# Antibody mutations at the interface with a Streptomyces putative Ig domain-containing protein

The target was a putative Ig domain-containing protein from Streptomyces.

Target sequence (residues cited without a prefix): MFDTGGTEPPGGDLKLTAPGPQTCRFLQDCTVQLTATGGTPPFTYRATGLPLGLGADAPGGRIGGRPWQTGTFQITATVTDSRGATATATFPLTVNWF

Starting antibody Fv (heavy chain H: and light chain L:, each numbered sequentially): VH: EVQLVQSGAEVKKPGSSVKVSCKASGYTFSNYLINWVRQAPGQGLEWMGEIYPARDITFYAQKFQGRVTITADKSTSTAYMELSSLRSEDTAVYYCARNGDGPDSTNFFEYWGQGTTVTVSS VL: DIQMTQSPSSLSASVGDRVTITCRISENVYNFLAWYQQKPGKAPKLLIYAADKLADGVPSRFSGSGSGTDFTLTISSLQPEDFATYYCQHSLQIPLTFGQGTKLEIK

In silico complex, binder last:
């Protein structure tokens, strides 16, 4: 008899989905949306390793801006729920000249 | 000291073009953005576009795409903005501006030219 | 395009007054916000960058605060040379846009 995860209450275990490799262009609009599943809202997002010119929207989980640096950056994103649970994901963000 | 010196005032007829120059001094020209911002009489500021001269990378506001061309001549440390198919509503003061030096100020306009008045009238 | 609305559009004040000007923005710009001062016939002058950092040579009576969508420029004790038009500007994405301006006049 399988115990299905479908019986978990609303919220479930907090998870942050890695968006996979991202590419942006130098000084062009660059947007990455972080997505959480499970957990208990509201959520707070953070990101580290961002190139200069990018920031993260703590409530909405949007990384945005116009990057001033080129190269490949290893981004670490963290989400925290209202109960203090956390989840982390990493992904590469590459900023090209063109 | 960083200076941006623009070309003189221009009076133009509708349908013609204008090319405004912005000569930079006091810094390494190719390594900093030059932005173009205009201001119609009695109105606010309007960003037109920018150039990163080291790589000839340009960005334009969609409103001006197709009518504006921004270029740079690294040998003379001079940026240019050319606006074509002029209309009366293009009457404005046109400014060049350079970004700041620090990591927090790279996208803000720390240095400005004195402005170039362009009057479009029949 | 990111919409930027300054309040008030104009105000009259006396030397020595504390003045606040607000900038409301249609989407979160984090701290990618600057304030400029412009006097008639002159180019704008950067006052505040990154929401709350004072530009070089700007008197300490100027300060910026806020983040996200709501920002404030404060002049703690107005001086005669502060009568000008003030603009906020975001640099989050293209096109860069400015608020419509706030004209500060002598009472």
């Amino acid at each position: 008899m399988f115990d299905t995860g479908g019986t978990e209450p609303p919220g479930g275990d907090l998870k942050l989905t890695a968006p996979g490799p991202q590419t942006c262009r130098f000084l062009q609009d660059c947007t990455v949306q972080l997505t959480a599943t499970g957990g208990t809202p509201p959520f707070t997002y953070r990101a580290t390793g961002l190139p200069l010119g990018l920031g993260a929207d703590a409530p909405g989980g949007r990384i945005g801006g116009r990057p001033w640096q080129t190269g490949t950056f290893q981004i670490t994103a963290t989400v925290t729920d209202s109960r203090g649970a956390t989840a982390t994901a990493t992904f590469p963000l590459t900023v090209n000249w063109f | 000291e960083v200076q941006l010196v623009q070309s003189g005032a221009e009076v133009k007829k509708p349908g013609s073009s204008v090319k405004v120059s912005c000569k930079a001094s006091g810094y390494t020209f190719s390594n900093y953005l030059i932005n173009w911002v205009r201001q119609a009489p009695g109105q606010g500021l309007e960003w037109m576009g920018e150039i990163y001269p080291a790589r000839d990378i340009t960005f334009y506001a969609q409103k001006f795409q197709g009518r504006v061309t921004i270029t740079a001549d690294k040998s003379t440390s001079t940026a240019y903005m050319e606006l074509s198919s002029l209309r009366s509503e293009d009457t404005a003061v046109y400014y060049c501006a350079r970004n700041g030096d620090g990591p927090d100020s790279t996208n803000f306009f720390e240095y400005w030219g004195q402005g170039t008045t362009v009057t479009v009238s029949s | 395009d990111i919409q930027m609305t300054q309040s008030p559009s104009s105000l009259s004040a006396s030397v020595g007054d504390r003045v606040t000007i607000t900038c409301r923005i249609s989407e979160n710009v984090y701290n990618f916000l600057a304030w400029y001062q412009q006097k008639p016939g002159k180019a704008p002058k950067l006052l505040i960058y990154a929401a709350d950092k004072l530009a070089d040579g700007v008197p300490s009576r100027f300060s910026g605060s806020g983040s996200g969508t709501d920002f404030t420029l404060t002049i703690s004790s107005l001086q005669p040379e502060d009568f000008a038009t003030y603009y906020c500007q975001h640099s989050l994405q293209i096109p860069l846009t400015f608020g419509q301006g706030t004209k500060l006049e002598i009472k």

All structures and effects on binding described here were computed rather than measured.

## The aromatic contacts of both chains

The first variant, H:R55Y/H:F59Y, was predicted to bind worse than the starting design, which served as the initial reference. In CDR-H2, H:Tyr55 lay against the target's Trp97 as the arginine had, while H:Tyr59 kept the phenylalanine's contact with Leu27 but not with Gln28. New heavy-chain packing appeared on Trp68 and Phe26, but H:Pro103 left Leu52 and L:Asn28 lost its hydrogen bond to Asp57. The cost could not be assigned to either mutation.

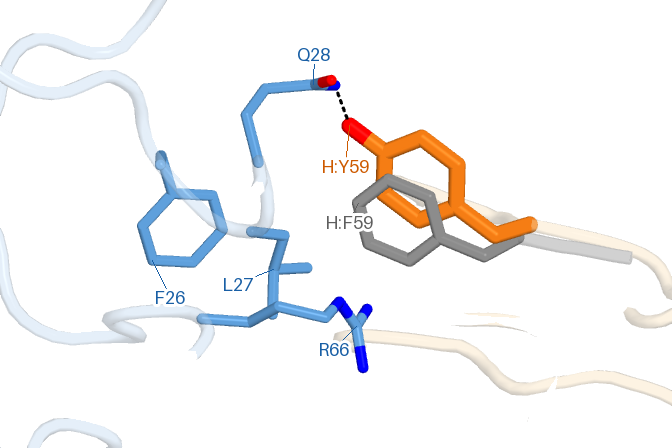
H:F59Y near Phe26, Leu27, Gln28 and Arg66, with the old binder laid onto the new pose; in close-ups the old side chain is gray, the new one orange and the target blue. In every panel, a dashed line is a polar contact in that particular model; only those that persist from model to model count as bonds in the text.

With H:L33R/H:Y52Q/L:L92P, computed binding went down sharply. The variant could not be placed reliably on the target. In the reference, H:Leu33 of CDR-H1 rested on Leu27 and Trp68, H:Tyr52 of CDR-H2 on Phe26 and Trp97, and L:Leu92 of CDR-L3 on Gly65. Charged and polar groups were probably poor partners for the hydrophobic patch, although the proline may also have distorted its loop.

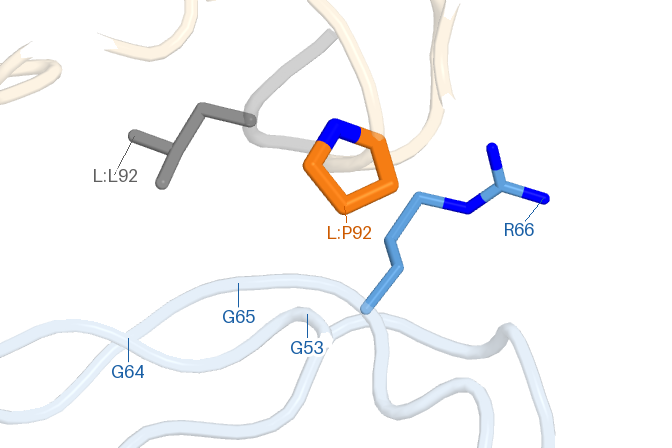
L:L92P near Gly53, Gly64, Gly65 and Arg66, with the variant laid onto the earlier design's pose.

The single mutation L:F32L was expected to hurt binding. The CDR-L1 phenylalanine had lain on Gly53 and Leu54, whereas leucine only grazed the local glycines. Nearby, L:Tyr30 lost its packing on Gly55 and Ala56 and its hydrogen bond to the Arg62 backbone, despite gains by the heavy chain. Glycines leave the backbone exposed, and a flat ring plausibly covered that surface better than a branched side chain.

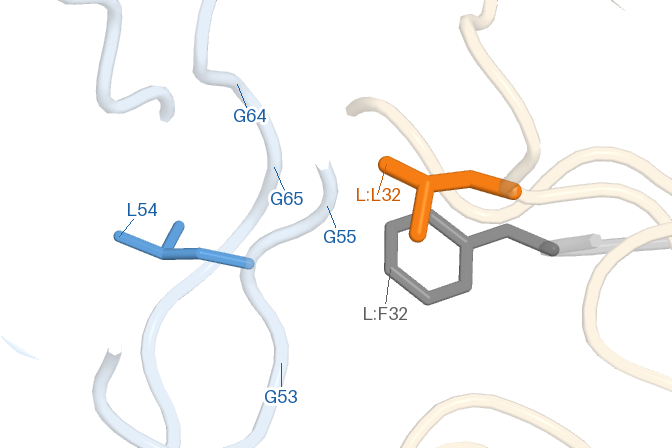
L:F32L beside Gly53, Leu54, Gly55, Gly64 and Gly65.

H:Y52V/H:R55Y was far less likely to bind, by the model. Both original residues had contacted Trp97, and no dependable pose remained after their replacement. Since H:R55Y had been compatible with a pose in the first variant, suspicion fell on valine, which may have been too short to span Phe26 and Trp97.

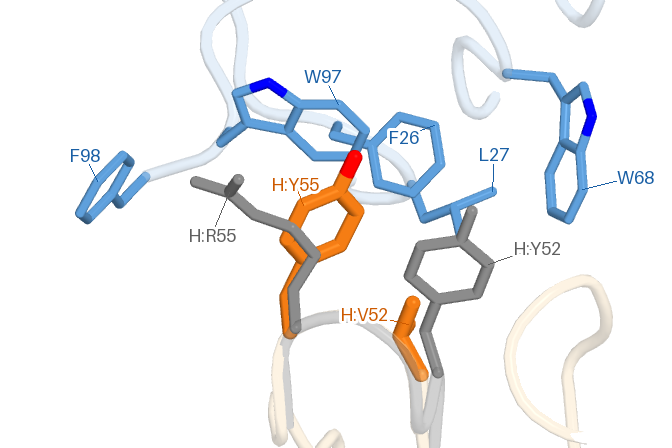
H:Y52V/H:R55Y near Phe26, Leu27, Trp68, Trp97 and Phe98, with the variant laid onto the earlier design's pose.

On its own, H:L33A was predicted to diminish binding greatly. Trimming leucine to a methyl group left the complex without a well-defined arrangement. This isolated H:Leu33 as important, presumably because it filled the space beside Leu27 and Trp68.

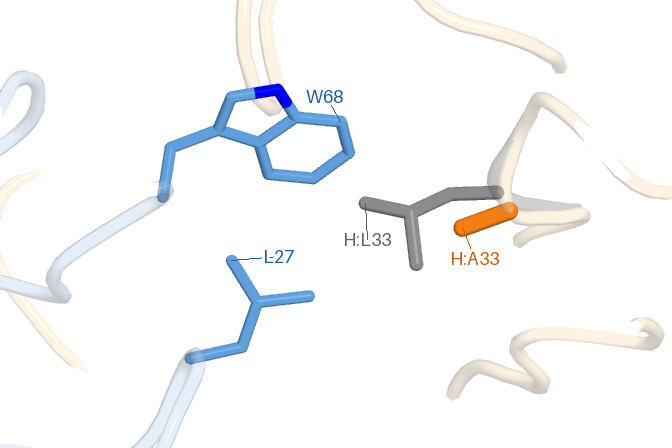
H:L33A near Leu27 and Trp68, with the variant laid onto the earlier design's pose.

## CDR-H3 and the Gly55–Asp57 strand

H:N99Q was predicted to boost binding and became the reference. The CDR-H3 asparagine had scarcely reached Trp68, but glutamine, one methylene longer, packed against it. The pose also shifted: H:Ile57 met Phe26, and L:Tyr30 packed on and hydrogen-bonded to Arg62, while H:Phe59, H:Pro103 and H:Thr106 left Gln28, Leu52 and Trp68, respectively. The benefit may have come from both the longer reach and this rearrangement.

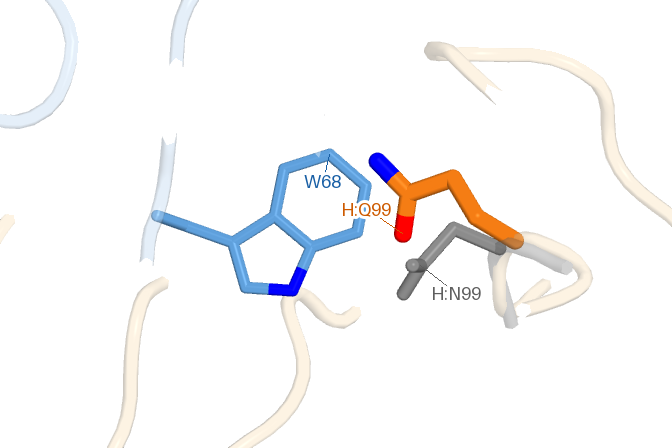
H:N99Q beside Trp68, with the old binder laid onto the new pose.

For H:Y52T/H:D104Q, computed binding fell far below that of the new reference. No credible complex emerged. Threonine removed the ring that had covered Phe26 and Trp97, and glutamine replaced a CDR-H3 aspartate that had touched Gly55 and hydrogen-bonded to the Ala56 backbone. Either loss could have mattered, though the result resembled those of the earlier variants lacking H:Tyr52.

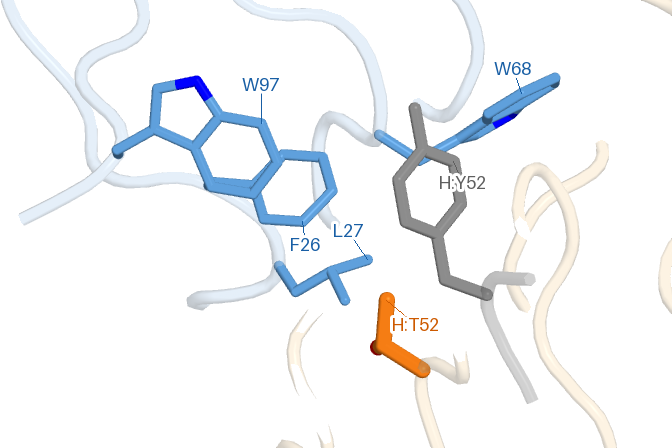
H:Y52T beside Phe26, Leu27, Trp68 and Trp97.

The light-chain pair L:Y30L/L:A55E was predicted to bind better, and both mutations were carried forward. L:Tyr30 had packed on Asp57 and Arg62; leucine gave up the hydrogen bond to Arg62 and settled along Gly55, Ala56 and Asp57. H:Thr106 also returned to Trp68, while H:Ile57 left Phe98. Position L:55, in CDR-L2, made no lasting contact before or after. A closer fit of leucine to the strand was therefore the more evident explanation, but an indirect effect of the glutamate could not be excluded.

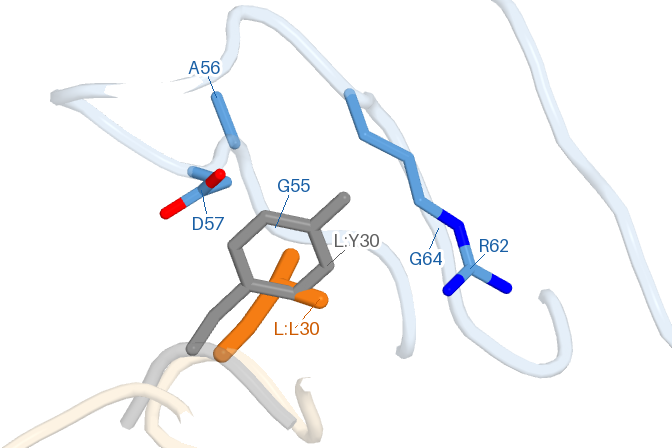
L:Y30L near Gly55, Ala56, Asp57, Arg62 and Gly64, with the old binder laid onto the new pose.

H:D101I/H:S105G left computed binding about the same, so the reference was retained. Neither CDR-H3 position had been steadily engaged, yet H:Ile101 now packed on Trp68 and H:Gly105 formed a backbone-to-backbone hydrogen bond with Gly53. These and other gains may have been offset as H:Thr106 left Trp68 and L:Leu30 left Ala56.

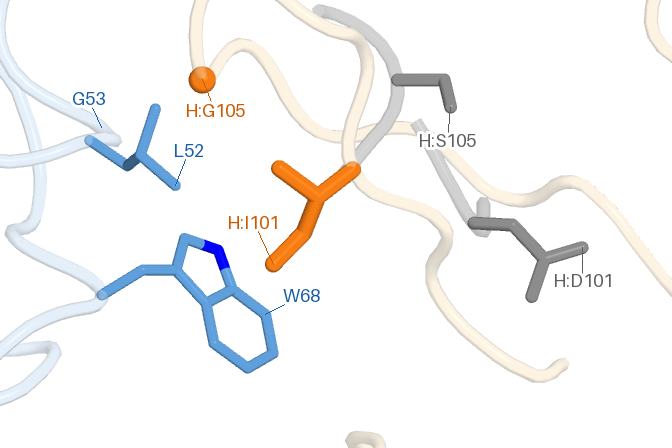
H:D101I/H:S105G near Leu52, Gly53 and Trp68, with the old binder laid onto the new pose.

## The glycine-rich surface and the Leu27–Trp68 patch

L:F32D/L:Q93E was expected to hurt binding severely. L:Phe32 had covered Gly53, Leu54, Gly55 and Gly65, whereas aspartate merely brushed Gly64 and Gly65. In CDR-L3, L:Gln93 had only skimmed Asp29 and Arg66, and glutamate brought its negative charge right against Asp29. Lost ring packing and charge repulsion probably both contributed.

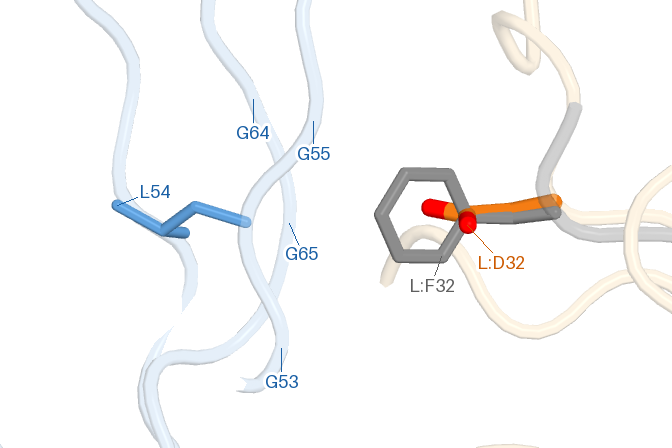
L:F32D beside Gly53, Leu54, Gly55, Gly64 and Gly65.

The model rated H:L33F/H:Y52M/H:R55N much less likely to bind. It found no convincing pose once these neighbours of Leu27, Phe26, Trp68 and Trp97 had changed together. Phenylalanine and methionine are both hydrophobic, which suggested that the patch required a particular shape as well, although the asparagine could also have been responsible.

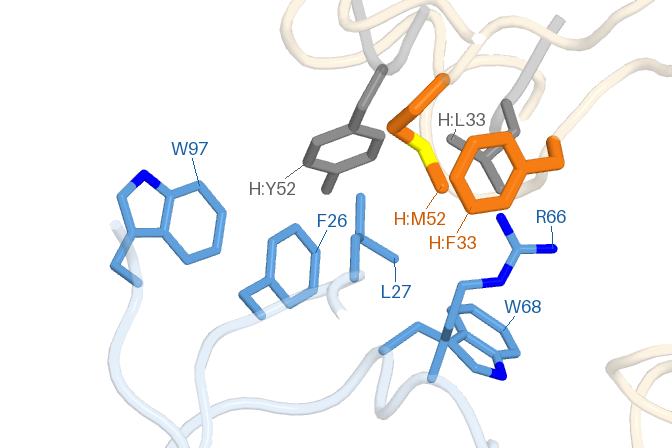
H:L33F/H:Y52M beside Phe26, Leu27, Arg66, Trp68 and Trp97.

A large drop in computed binding followed H:L33P. As with alanine, the antibody had no settled position on the target. Proline lacks leucine's reach towards Leu27 and Trp68, and it may additionally have strained the backbone of CDR-H1.

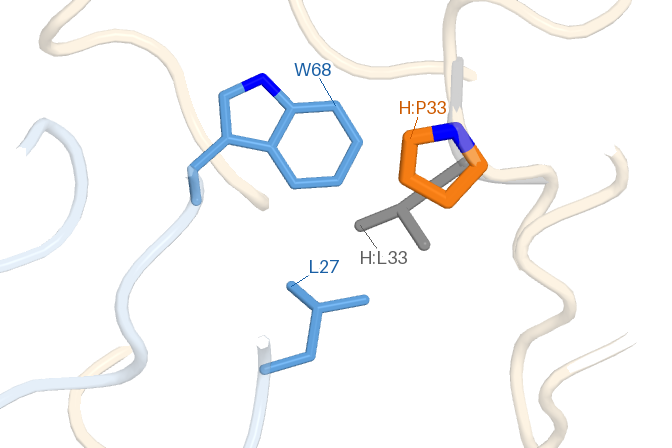
H:L33P near Leu27 and Trp68, with the variant laid onto the earlier design's pose.

H:Q99M was predicted to diminish binding. Methionine still packed on Trp68, and H:Tyr32 and H:Thr106 made new contacts there. However, H:Tyr52 left Trp68, L:Leu30 left Gly55, and the hydrogen bond from L:Asn28 to Asp57 disappeared. The local contacts did not explain the preference for glutamine, whose combination of length and a polar amide may have seated the whole antibody better.

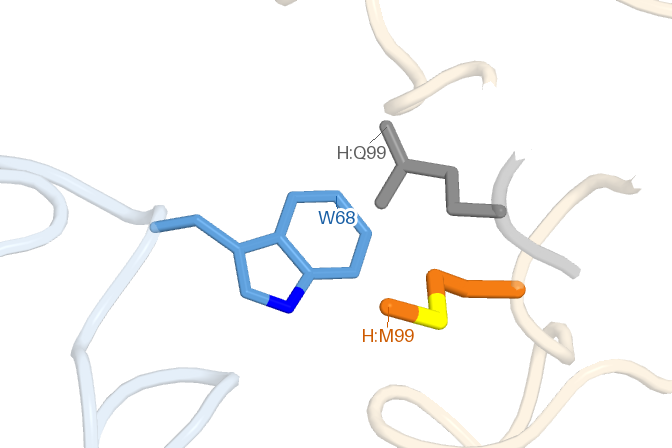
H:Q99M beside Trp68.

## The charged residues and the CDR1 loops

By the model, H:S105G/L:N31K/L:Q93R was more likely to bind, and it became the reference. L:Arg93 packed on Asp29, which glutamine had hardly touched, placing a positive charge by an acidic residue, though also near Arg62. Positions H:105 and L:31 had no persistent contacts in either form. Elsewhere, H:Asn107 gained a hydrogen bond to Arg66 and L:Leu30 reached Arg62, while L:Leu30 and L:Phe32 both left Gly55. Charge complementarity at Asp29 was a plausible cause, but no variant isolated it.

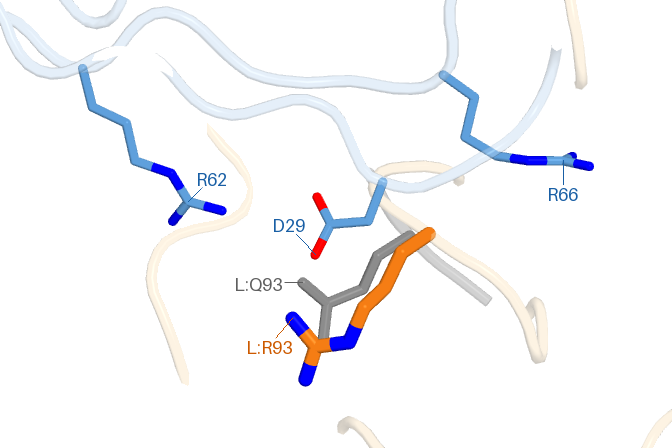
L:Q93R beside Asp29, Arg62 and Arg66.

Computed binding went down with H:Q99N/L:F32L/L:L96I. The restored asparagine did pack on Trp68 this time, and position L:96 in CDR-L3 stayed at the fringe of Arg66. L:Leu32, however, made only glancing contacts where phenylalanine had covered Gly53, Leu54, Gly64 and Gly65, and L:Leu30 moved from Arg62 towards Gly55. The outcome agreed with the earlier single mutations, which had favored H:Gln99 and L:Phe32.

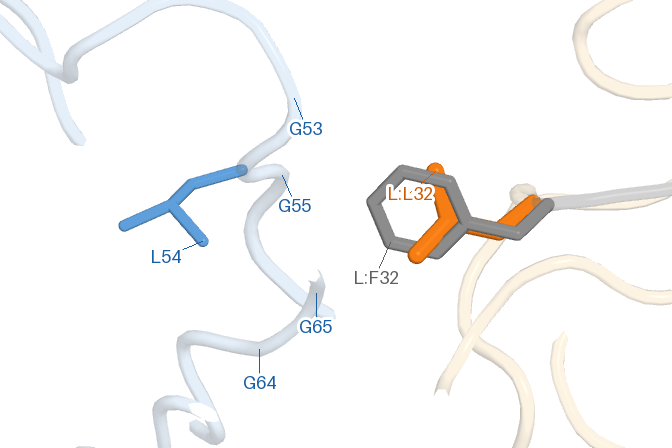
L:F32L beside Gly53, Leu54, Gly55, Gly64 and Gly65.

H:Y32V/H:L33F/H:R55L was predicted to bind far worse. H:Val32 lost the tyrosine's faint contact with Trp68, but H:Phe33 still touched Leu27 and H:Leu55 still touched Trp97. Elsewhere, H:Ile57 gained Phe98 and L:Leu30 lost Arg62. These modest changes did not account for so large a decline, although a poor fit of the bulkier H:Phe33 would be consistent with the other substitutions there.

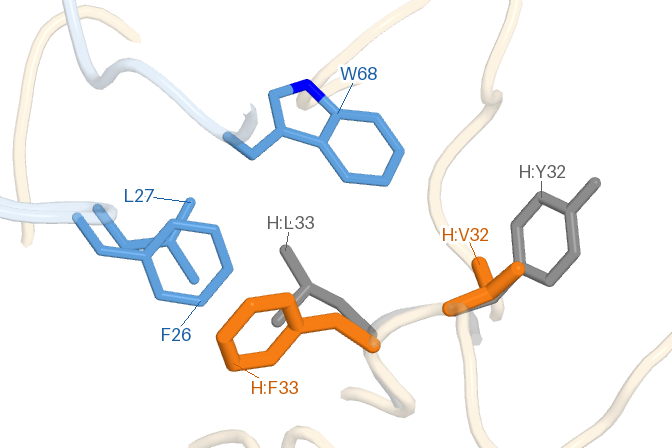
H:Y32V/H:L33F beside Phe26, Leu27 and Trp68.

H:R55Y/H:F59W/L:L30P was expected to hurt binding substantially. H:Tyr55 remained on Trp97, but H:Trp59 held only Leu27 and not Gln28, as tyrosine had at that position. L:Pro30 lay along Gly55 to Asp57 without reaching Arg62. The light chain gained some packing, yet L:Asn28 lost its backbone hydrogen bond to Arg62, H:Tyr52 left Trp97 and H:Ile57 left Phe26. Larger rings in CDR-H2 and a stiffer CDR-L1 may have disturbed both sides of the site.

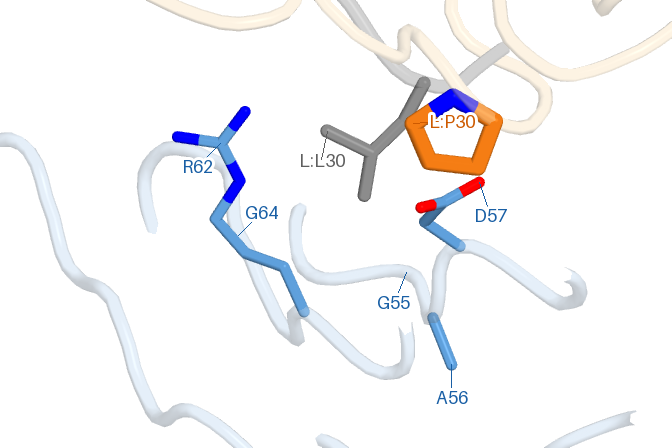
L:L30P beside Gly55, Ala56, Asp57, Arg62 and Gly64.

With H:L33F/L:R93D, computed binding dropped steeply. No trustworthy pose was obtained. Aspartate reversed the charge of the residue that had rested on Asp29, and phenylalanine again replaced the leucine against Leu27. Each change echoed an earlier unfavorable variant, and their effects could not be separated.

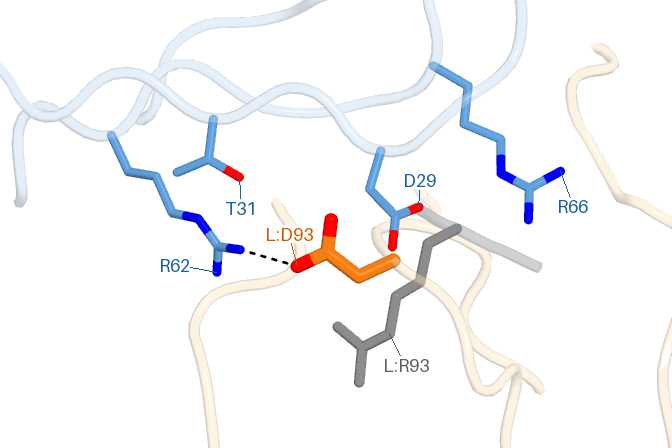
L:R93D beside Asp29, Thr31, Arg62 and Arg66.

## What the target wants from a binder

The best design carried H:N99Q/H:S105G/L:Y30L/L:N31K/L:A55E/L:Q93R. It was predicted to bind far better than the starting antibody, and its interface was modelled with confidence.

Final sequence: VH: EVQLVQSGAEVKKPGSSVKVSCKASGYTFSNYLINWVRQAPGQGLEWMGEIYPARDITFYAQKFQGRVTITADKSTSTAYMELSSLRSEDTAVYYCARQGDGPDGTNFFEYWGQGTTVTVSS VL: DIQMTQSPSSLSASVGDRVTITCRISENVLKFLAWYQQKPGKAPKLLIYAADKLEDGVPSRFSGSGSGTDFTLTISSLQPEDFATYYCQHSLRIPLTFGQGTKLEIK

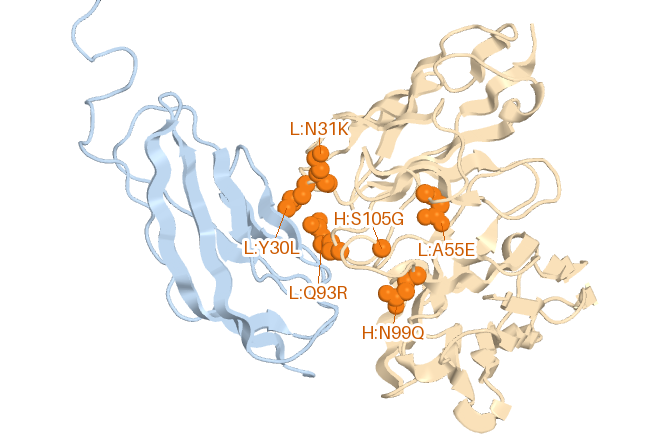
The whole final complex, with the target in pale blue, the binder in pale orange and the side chains that differ from the start as orange spheres.

On the heavy-chain side, the predictions favored closely fitted packing over the target's Phe26, Leu27, Trp68 and Trp97. Leucine was preferred at H:33, against Leu27, and glutamine surpassed both asparagine and methionine at H:99, against Trp68. Tyrosine at H:52 spanned Phe26 and Trp97, supported by H:Arg55, H:Ile57 and H:Phe59. Every variant that replaced H:Tyr52, H:Arg55 or H:Phe59 was predicted to bind worse, though none changed one of them alone.

On the light-chain side, the predictions favored a flat aromatic ring at L:32 over the glycine-rich surface and, less certainly, leucine at L:30 along the strand and arginine at L:93 beside Asp29. The polar contacts of the best design were a salt bridge from H:Glu50 and a hydrogen bond from H:Asn107, both to Arg66, and hydrogen bonds from L:Asn28 to Asp57 and Arg62. None of these antibody residues was mutated.

The predictions argued most directly against shrinking H:Leu33 or removing the ring of L:Phe32. Evidence from combined mutations also discouraged a bulky or charged residue at H:33, a non-aromatic one at H:52, proline at L:30 or L:92, and an acidic side chain facing Asp29.